Substitutions in a minibinder against a DUF4783 domain-containing protein from Bacteroidales

Target sequence: MKVFTKIFTVLSLFVSGVSGYAASDSYDVFVPIAKYLGQGDAEKLSAWFDDNLEITIMSTTNDSSKNQAKQILKAFFSKHTPRSFEISHTASRSNSKYALGFLNAGGEVFEVTIFVSDCGGTYKIQQLKIDRIR

Starting minibinder sequence: SLVEEIKYAIRVFKQPARLLIEDIKKTKKKIKEEEKKGGKNKKKLEKLKEKEENLKDLLEGVEETLIELYELLEEEIKEEKKNGGGDDKNQ

Predicted starting complex, target first:
């Protein structure tokens, strides 16, 4: 019993790509975001962008409008077709959430970080980073 | 083993901690650059300061998780020694 409790505690901190979703909140903004990243659907993903955001693709950072970021992401997906995306960790505080995940695209694996903030009652992506894992 | 699973979780949670630290440093740099301009773009400066605060709050949460994992690791190593798995050499 104590061994299972310790394993469950470690797993609950570690394994859920949407940790905290089922335990504390009926809605998790990372559920649709992860879906659209894995589908390579820049159109639907961009609905979660703030009007302006920071987007980094393989160490090139742009302070972009929503539409500019969408076009940058479309270009990335056309070169690296997503096959899957798995959230590894999430963190949440009162007005912000952070996710670290791994995107399998075009036979490569990319490290993805997503920072969202509450913008008038709706979480919006403030920062999206996609970097190649070496 | 449970010890190795906890060690793995610690390594994985260090990743977002490192990334958050990097993002905080970049945000602090952007704030300094805006302040050099005399803070003329007050909305941009306010948004950057809010971002820094939010990133620091997120880092604190990840650090709390890491502290819990290190405590679990210490406890599990102690339990393995008690059950003979980590028995020292009684020589």
């Amino acid at each position: 019993m104590k061994v299972f409790t310790k394993i469950f505690t470690v797993l609950s901190l570690f394994v859920s790509g949407v940790s905290g979703y089922a335990a504390s909140d009926s809605y998790d903004v990372f559920v649709p975001i992860a879906k659209y990243l894995g589908q390579g659907d820049a159109e639907k993903l961009s609905a979660w962008f703030d009007d302006n955001l920071e987007i980094t693709i393989m160490s090139t950072t742009n302070d972009s409008s929503k539409n500019q970021a969408k076009q940058i992401l479309k270009a990335f997906f056309s070169k690296h077709t997503p096959r899957s995306f798995e959230i590894s960790h999430t963190a949440s505080r009162s007005n912000s959430k952070y996710a670290l995940g791994f995107l399998n695209a075009g036979g490569e694996v990319f490290e993805v970080t997503i920072f969202v903030s509450d913008c008038g009652g709706t979480y919006k992506i403030q920062q999206l980073k996609i970097d190649r894992i070496r | 083993s449970l010890v190795e699973e906890i060690k793995y979780a610690i390594r994985v949670f260090k990743q977002p901690a490192r990334l958050l630290i990097e993002d905080i440093k970049k945000t602090k740099k952007k704030i300094k650059e805006e302040e050099k301009k005399g803070g003329k773009n007050k909305k941009k400066l306010e948004k950057l300061k809010e971002k820094e605060e939010n990133l620091k709050d997120l880092l604190e949460g990840v650090e709390e998780t890491l502290i819990e994992l290190y405590e679990l690791l210490e406890e599990e190593i102690k339990e393995e020694k008690k059950n003979g798995g980590g028995d020292d050499k009684n020589q």

All structures and changes in binding described here were predicted, not measured.

Variant 1. Changing binder phenylalanine 13 to isoleucine and leucine 58 to phenylalanine pushed predicted binding sharply downward from the reference (the best design so far, here the starting one). Phe13 had rested on target His89, and Leu58 against the target's Ala91–Arg93, Ser96–Tyr98 and Phe115. The variant could not be placed reliably on the target. A ring may have crowded the leucine's site, but the two substitutions were not separated. Neither was kept.

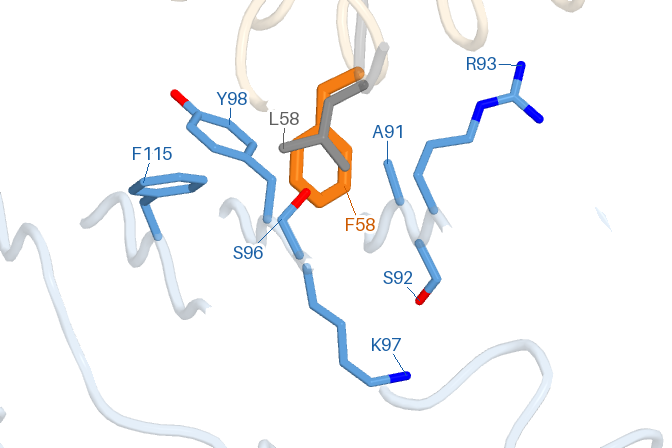
Binder leucine 58 to phenylalanine, laid onto the earlier pose near target Ala91, Tyr98 and Phe115, with the old side chain gray, the new one orange and target residues blue. Throughout, dashed lines are the polar contacts of just the one model drawn; only those that persist from model to model count as bonds in the text.

Variant 2. Alanine 9 to valine with proline 16 to phenylalanine likely made a much tighter binder. Pro16, in the binder's first helix, had touched only target Leu100. In a shifted pose, Phe16 also covered target His89, Thr90, Ala91 and Tyr98, whereas Val9 gave up alanine's contact with target Phe14 and only grazed Leu11. The ring probably contributed most by burying more of the target's strand surface, and removing proline may have steadied the helix. This variant became the reference.

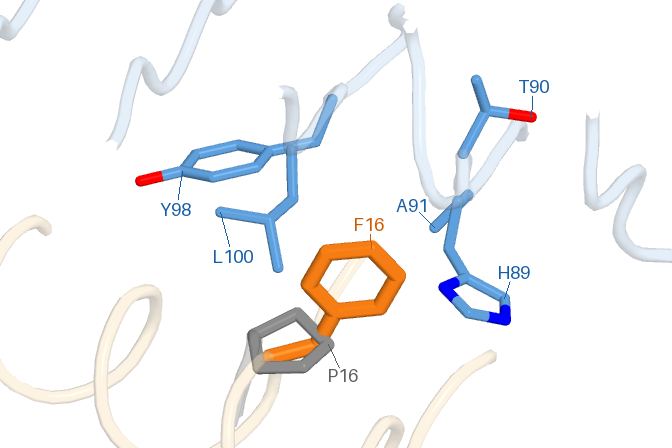
Binder proline 16 to phenylalanine, with target His89, Thr90, Ala91, Tyr98 and Leu100.

Variant 3. With phenylalanine 13 changed to glutamate and leucine 20 to valine, the binder's predicted hold was neither firmer nor looser than the reference's. Position 13 exchanged packing on target Phe14 for a hydrogen bond to target His89, and Val20 still reached target Tyr98. The old contacts appeared to have been replaced or preserved, and the reference stood.

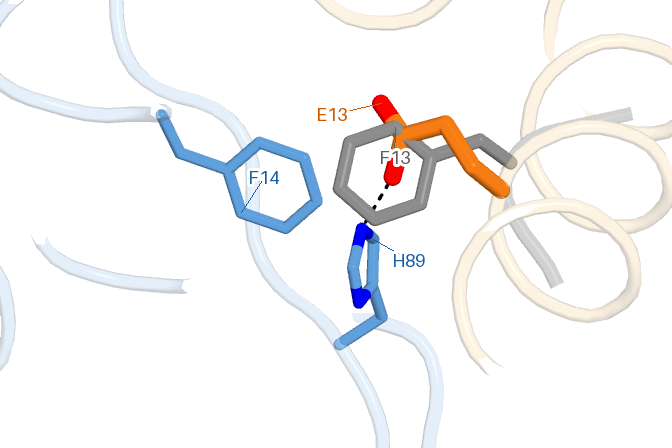
Binder phenylalanine 13 to glutamate, with target Phe14 and His89.

Variant 4. The computed effect of leucine 19 to valine and lysine 51 to tyrosine was to weaken binding greatly. Leu19 had lain against target Tyr98, but the shorter valine only brushed target Glu111. Tyr51, in the second helix, retained lysine's packing on target Phe115 and hydrogen bond to Gln127, and added Tyr98. The binder sat differently, however, so lost reach at 19 or added bulk at 51 may have unsettled it. Both were discarded.

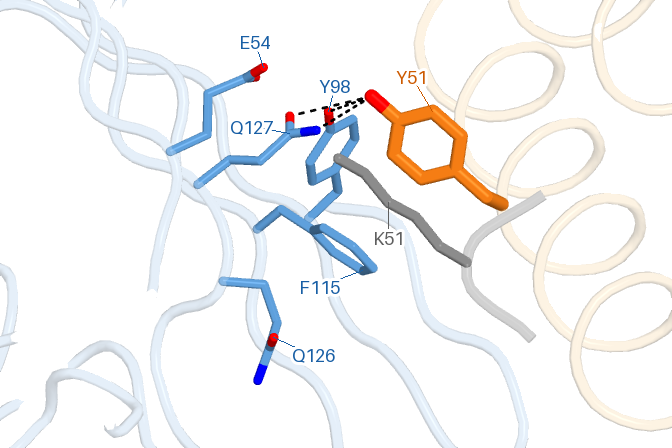
Binder lysine 51 to tyrosine, with target Tyr98, Phe115 and Gln127.

Variant 5. The predicted verdict on aspartate 23 to isoleucine with lysine 30 to alanine was greatly reduced binding. Asp23 had formed hydrogen bonds to target Tyr98 and Gln127 and a salt bridge to Lys129, while Lys30 had paired with target Glu54 and Asp63. Nonpolar side chains can supply none of these bonds, which may explain why no dependable pose emerged. The reference was retained.

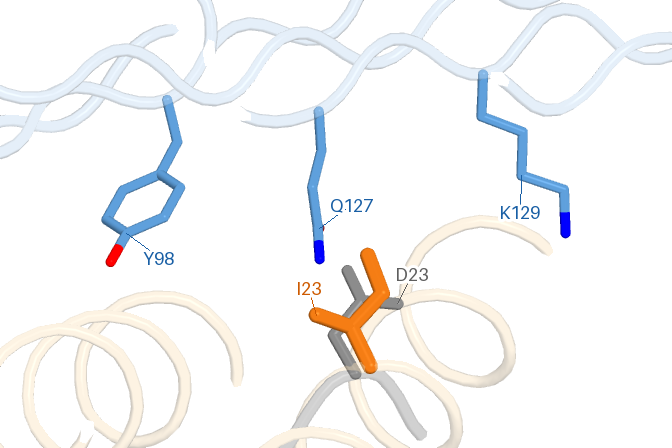
Binder aspartate 23 to isoleucine, with target Tyr98, Gln127 and Lys129.

Variant 6. Phenylalanine 13 to isoleucine and leucine 19 to histidine together pushed predicted binding upward. Ile13 touched target Phe14 just as phenylalanine had. His19 kept leucine's contact with target Tyr98, extended to Leu100 and Thr113, and hydrogen-bonded to Glu111. A ring that both packs and bonds plausibly suited this partly polar surface. Both substitutions were carried forward, and their success suggested that Ile13 had not been the main difficulty in variant 1.

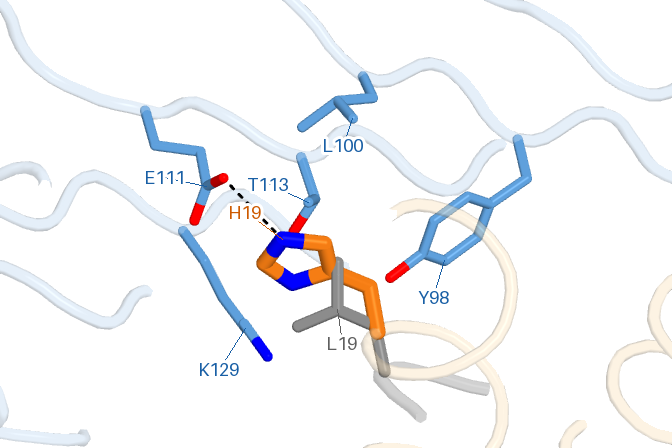
Binder leucine 19 to histidine, with target Tyr98, Leu100, Glu111 and Thr113.

Variant 7. Glutamate 63 to glutamine with threonine 65 to lysine was expected to give a tighter binder. Binder position 63 had no lasting target contact in either form. Thr65 had touched target Phe14, whereas the longer lysine lay against target Leu13 and hydrogen-bonded to its backbone and to Ser16. That added reach may have helped, although the first helix also rearranged its contacts with the target's helix. This became the new reference.

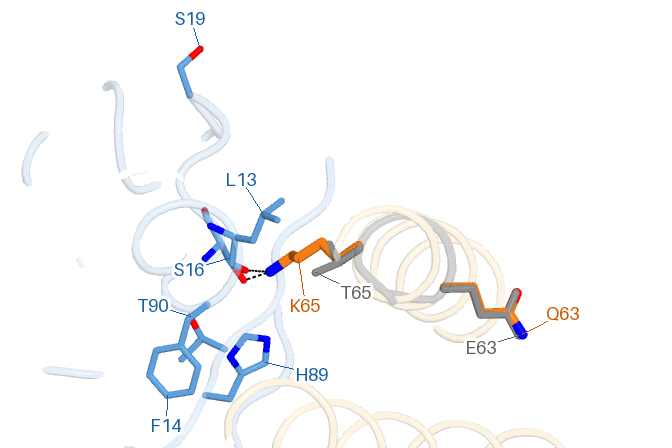
Binder threonine 65 to lysine and glutamate 63 to glutamine, with target Leu13, Phe14 and Ser16.

Variant 8. Judged against the reference, the variant with valine 12 to isoleucine and leucine 58 to phenylalanine had a far looser modelled hold. Position 12 moved from target Phe14 to Phe102. Phe58 kept all of leucine's partners and added target Tyr98, but binder His19 lost its packing on target Tyr98 and Leu100. Extra bulk in one place may thus have cost a good fit in another. Neither substitution was kept.

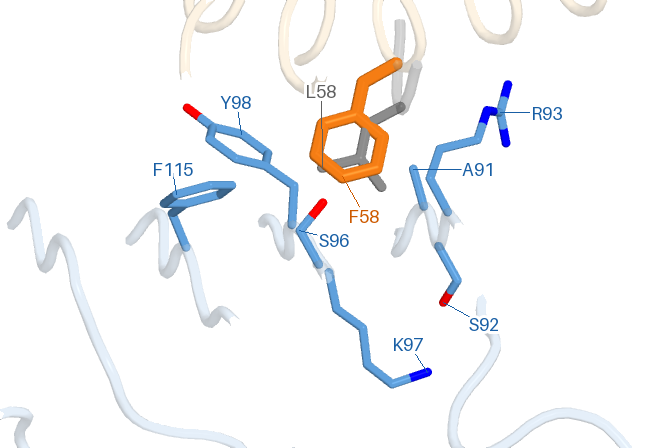
Binder leucine 58 to phenylalanine, with target Ala91, Arg93, Tyr98 and Phe115.

Variant 9. Lysine 26 to arginine and leucine 58 to arginine weakened predicted binding severely, leaving no credible pose. Lys26 had been close to the like-charged target Lys129, and arginine kept that positive charge. Arg58 put a long, charged side chain into leucine's packing site, near target Arg93 and Lys97. That seemed the likelier cause, and the reference stood.

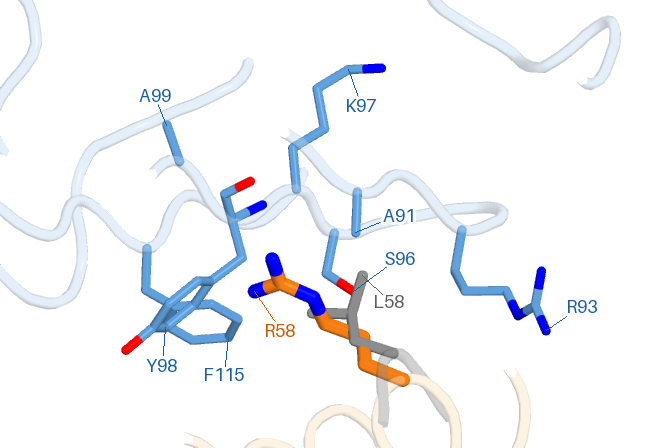
Binder leucine 58 to arginine, laid onto the earlier pose near target Arg93, Lys97 and Phe115.

Variant 10. For glutamine 15 to phenylalanine with glutamate 79 to phenylalanine, the computed verdict was essentially unchanged binding. Phe15 stayed on target Leu100 but lost glutamine's hydrogen bond to Glu111. Phe79 surrendered a salt bridge with target Lys2 for glancing contact with Lys2 and Lys6. A new salt bridge from binder Lys51 to target Glu54 may have offset these losses. The substitutions were not adopted.

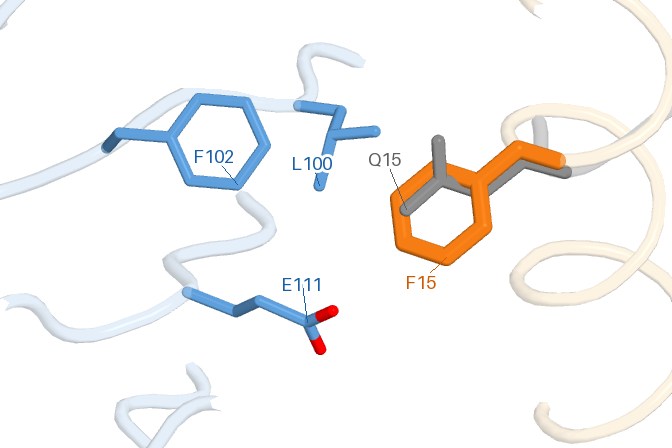
Binder glutamine 15 to phenylalanine, with target Leu100, Phe102 and Glu111.

Variant 11. Changing asparagine 54 to serine and leucine 58 to isoleucine left predicted binding about where it was. Like asparagine, Ser54 touched target Phe115, and it now hydrogen-bonded to target Ser96. Ile58 occupied much of leucine's site, losing target Ser92 and Phe115 but gaining Tyr98. An aliphatic side chain of the same size apparently fitted there. The reference did not change.

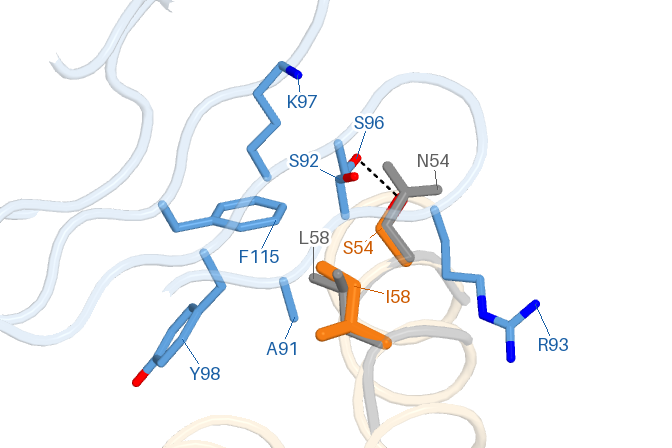
Binder leucine 58 to isoleucine and asparagine 54 to serine, with target Ser96, Tyr98 and Phe115.

Variant 12. Phenylalanine 16 to glycine with glycine 86 to lysine likely made a much looser binder. Phe16 had spanned target His89–Ala91 and Tyr98–Leu100, whereas glycine scarcely met Tyr98 and Leu100. Position 86, in a binder loop, had no persistent target contact before or after. The loss therefore probably came from removing the ring, perhaps compounded by glycine's poor helix-forming tendency. The variant was set aside.

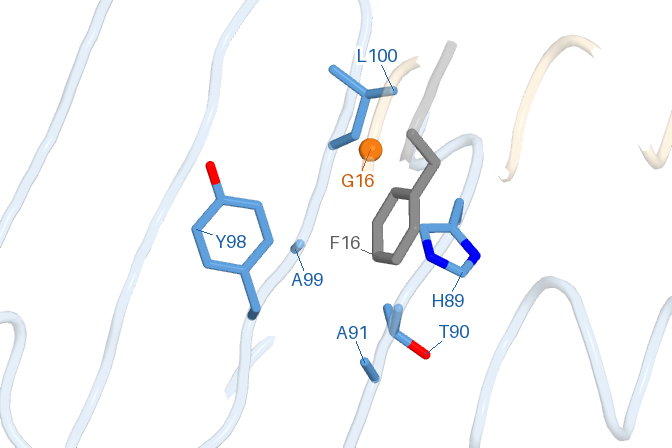
Binder phenylalanine 16 to glycine, with target His89, Ala91, Tyr98 and Leu100.

Variant 13. With phenylalanine 16 to glutamine, lysine 30 to glycine and glutamate 50 to aspartate, the predicted hold was far looser than the reference's. The binder took a different pose, in which Gln16 left most of the ring's site, hydrogen-bonded to target Ser88 and touched Leu100, Phe102 and Glu111. Gly30 lost the salt bridges to target Glu54 and Asp63, while Asp50 gained contact with target Arg93. The new contacts apparently could not replace the ring and the charge pairs, and nothing was kept.

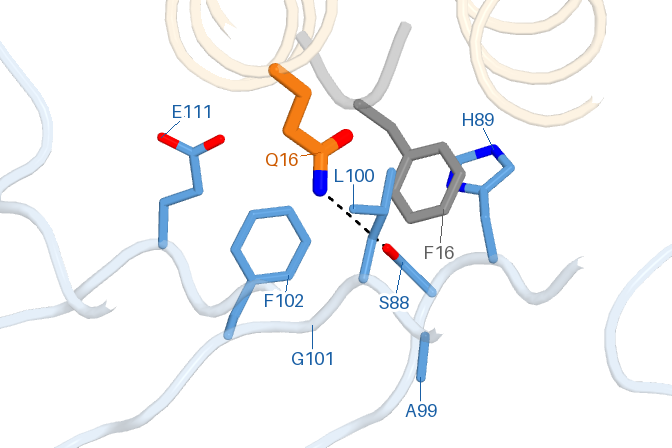
Binder phenylalanine 16 to glutamine, with target Ser88, Leu100, Phe102 and Glu111.

Variant 14. The modelled effect of leucine 2 to glutamine, glutamine 15 to leucine and lysine 65 to glutamate was to strengthen binding. Position 2 moved from target Lys6 and Ile7 to Val3. Leu15 packed against target Leu100 and Glu111, giving up the hydrogen bond to the latter. Glu65 left target Leu13 and Ser16 for packing on Leu11 and Phe14 and a hydrogen bond to His89. Since opposite charges had each appeared at 65 in improved variants, length and hydrogen bonding perhaps mattered more than sign. All three were carried forward, their separate contributions unknown.

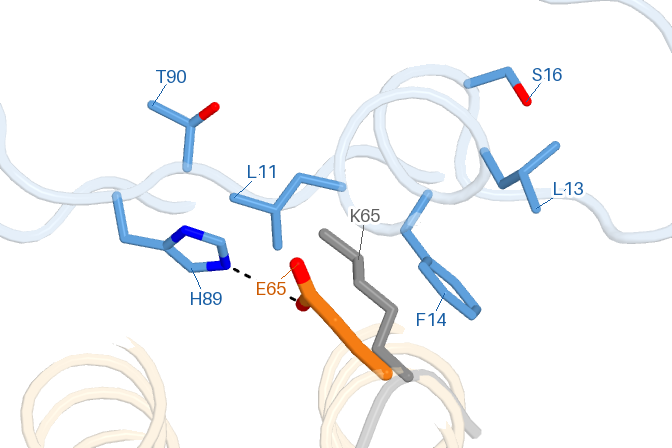
Binder lysine 65 to glutamate, with target Leu11, Leu13, Phe14 and His89.

Variant 15. The prediction for leucine 58 to tyrosine with glutamate 76 to aspartate was reduced binding. Tyr58 remained in leucine's site and hydrogen-bonded to target Ser96 and the Lys97 backbone, and Asp76 traded contact with target Val3 for a salt bridge to Lys6. However, binder Asn54 and Leu55 came off target Phe115, and binder His19 came off Tyr98. The new bonds seemingly did not repay the disturbed packing, and the reference stood.

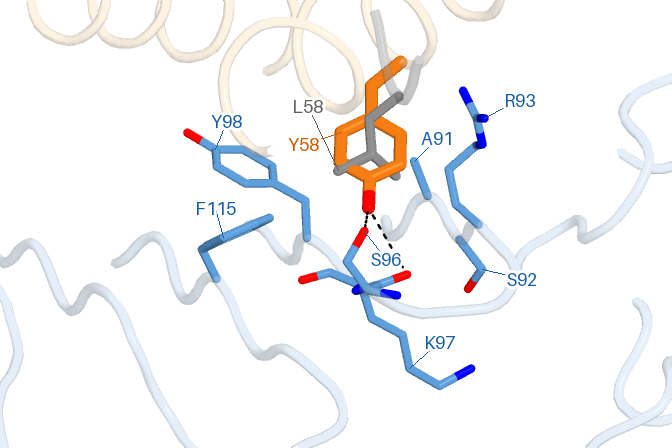
Binder leucine 58 to tyrosine, with target Ser96, Lys97, Tyr98 and Phe115.

Variant 16. Aspartate 23 to arginine with leucine 58 to phenylalanine drove predicted binding steeply downward, and no trustworthy pose was found. Arg23 reversed the charge that had paired with target Lys129 and bonded to Tyr98 and Gln127, while Phe58 again put a ring in leucine's site by target Ala91 and Phe115. Either could have been responsible, and neither was kept.

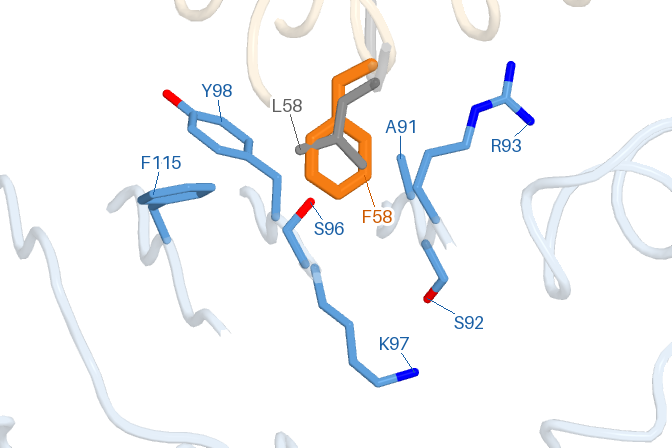
Binder leucine 58 to phenylalanine, laid onto the earlier pose near target Ala91, Tyr98 and Phe115.

Variant 14 was the best design overall, with a confidently modelled interface and much stronger predicted binding than the start. It differed from the start at Gln2, Val9, Ile13, Leu15, Phe16, His19, Gln63 and Glu65.

Final minibinder sequence: SQVEEIKYVIRVIKLFARHLIEDIKKTKKKIKEEEKKGGKNKKKLEKLKEKEENLKDLLEGVQEELIELYELLEEEIKEEKKNGGGDDKNQ

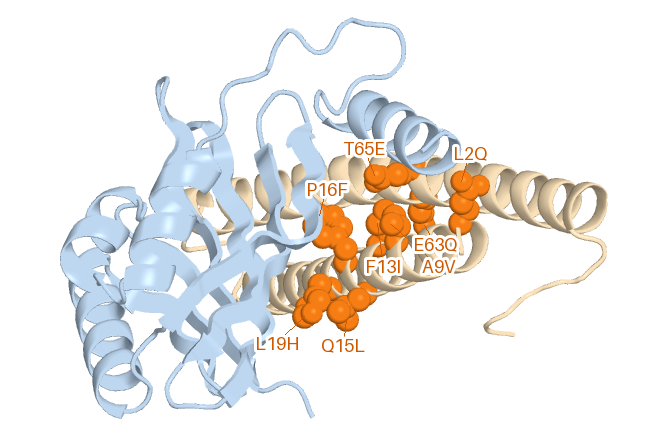
The whole final complex, with the target pale blue, the binder pale orange and side chains that differ from the start as orange spheres.

For this target, the predictions favored packing on the strands around Ala91, Tyr98, Leu100 and Phe115, supported by matched polar contacts. Because substitutions always came in groups, each preference is an inference. Binder positions 16 and 58 appeared to carry the packing, with a large aromatic ring at 16 and leucine or isoleucine at 58. Histidine suited position 19, between target Tyr98 and Glu111. Aspartate at 23 complemented target Lys129, and lysine at 30 complemented target Glu54 and Asp63. Position 65 did well with a long, hydrogen-bonding side chain near the target's helix, while 13 and 15 accepted varied chemistry. The predictions argued against glycine or glutamine at 16, aromatic rings or arginine at 58, and loss of the charges at 23 and 30. They also argued against adding contacts at one position at the expense of the packing around it.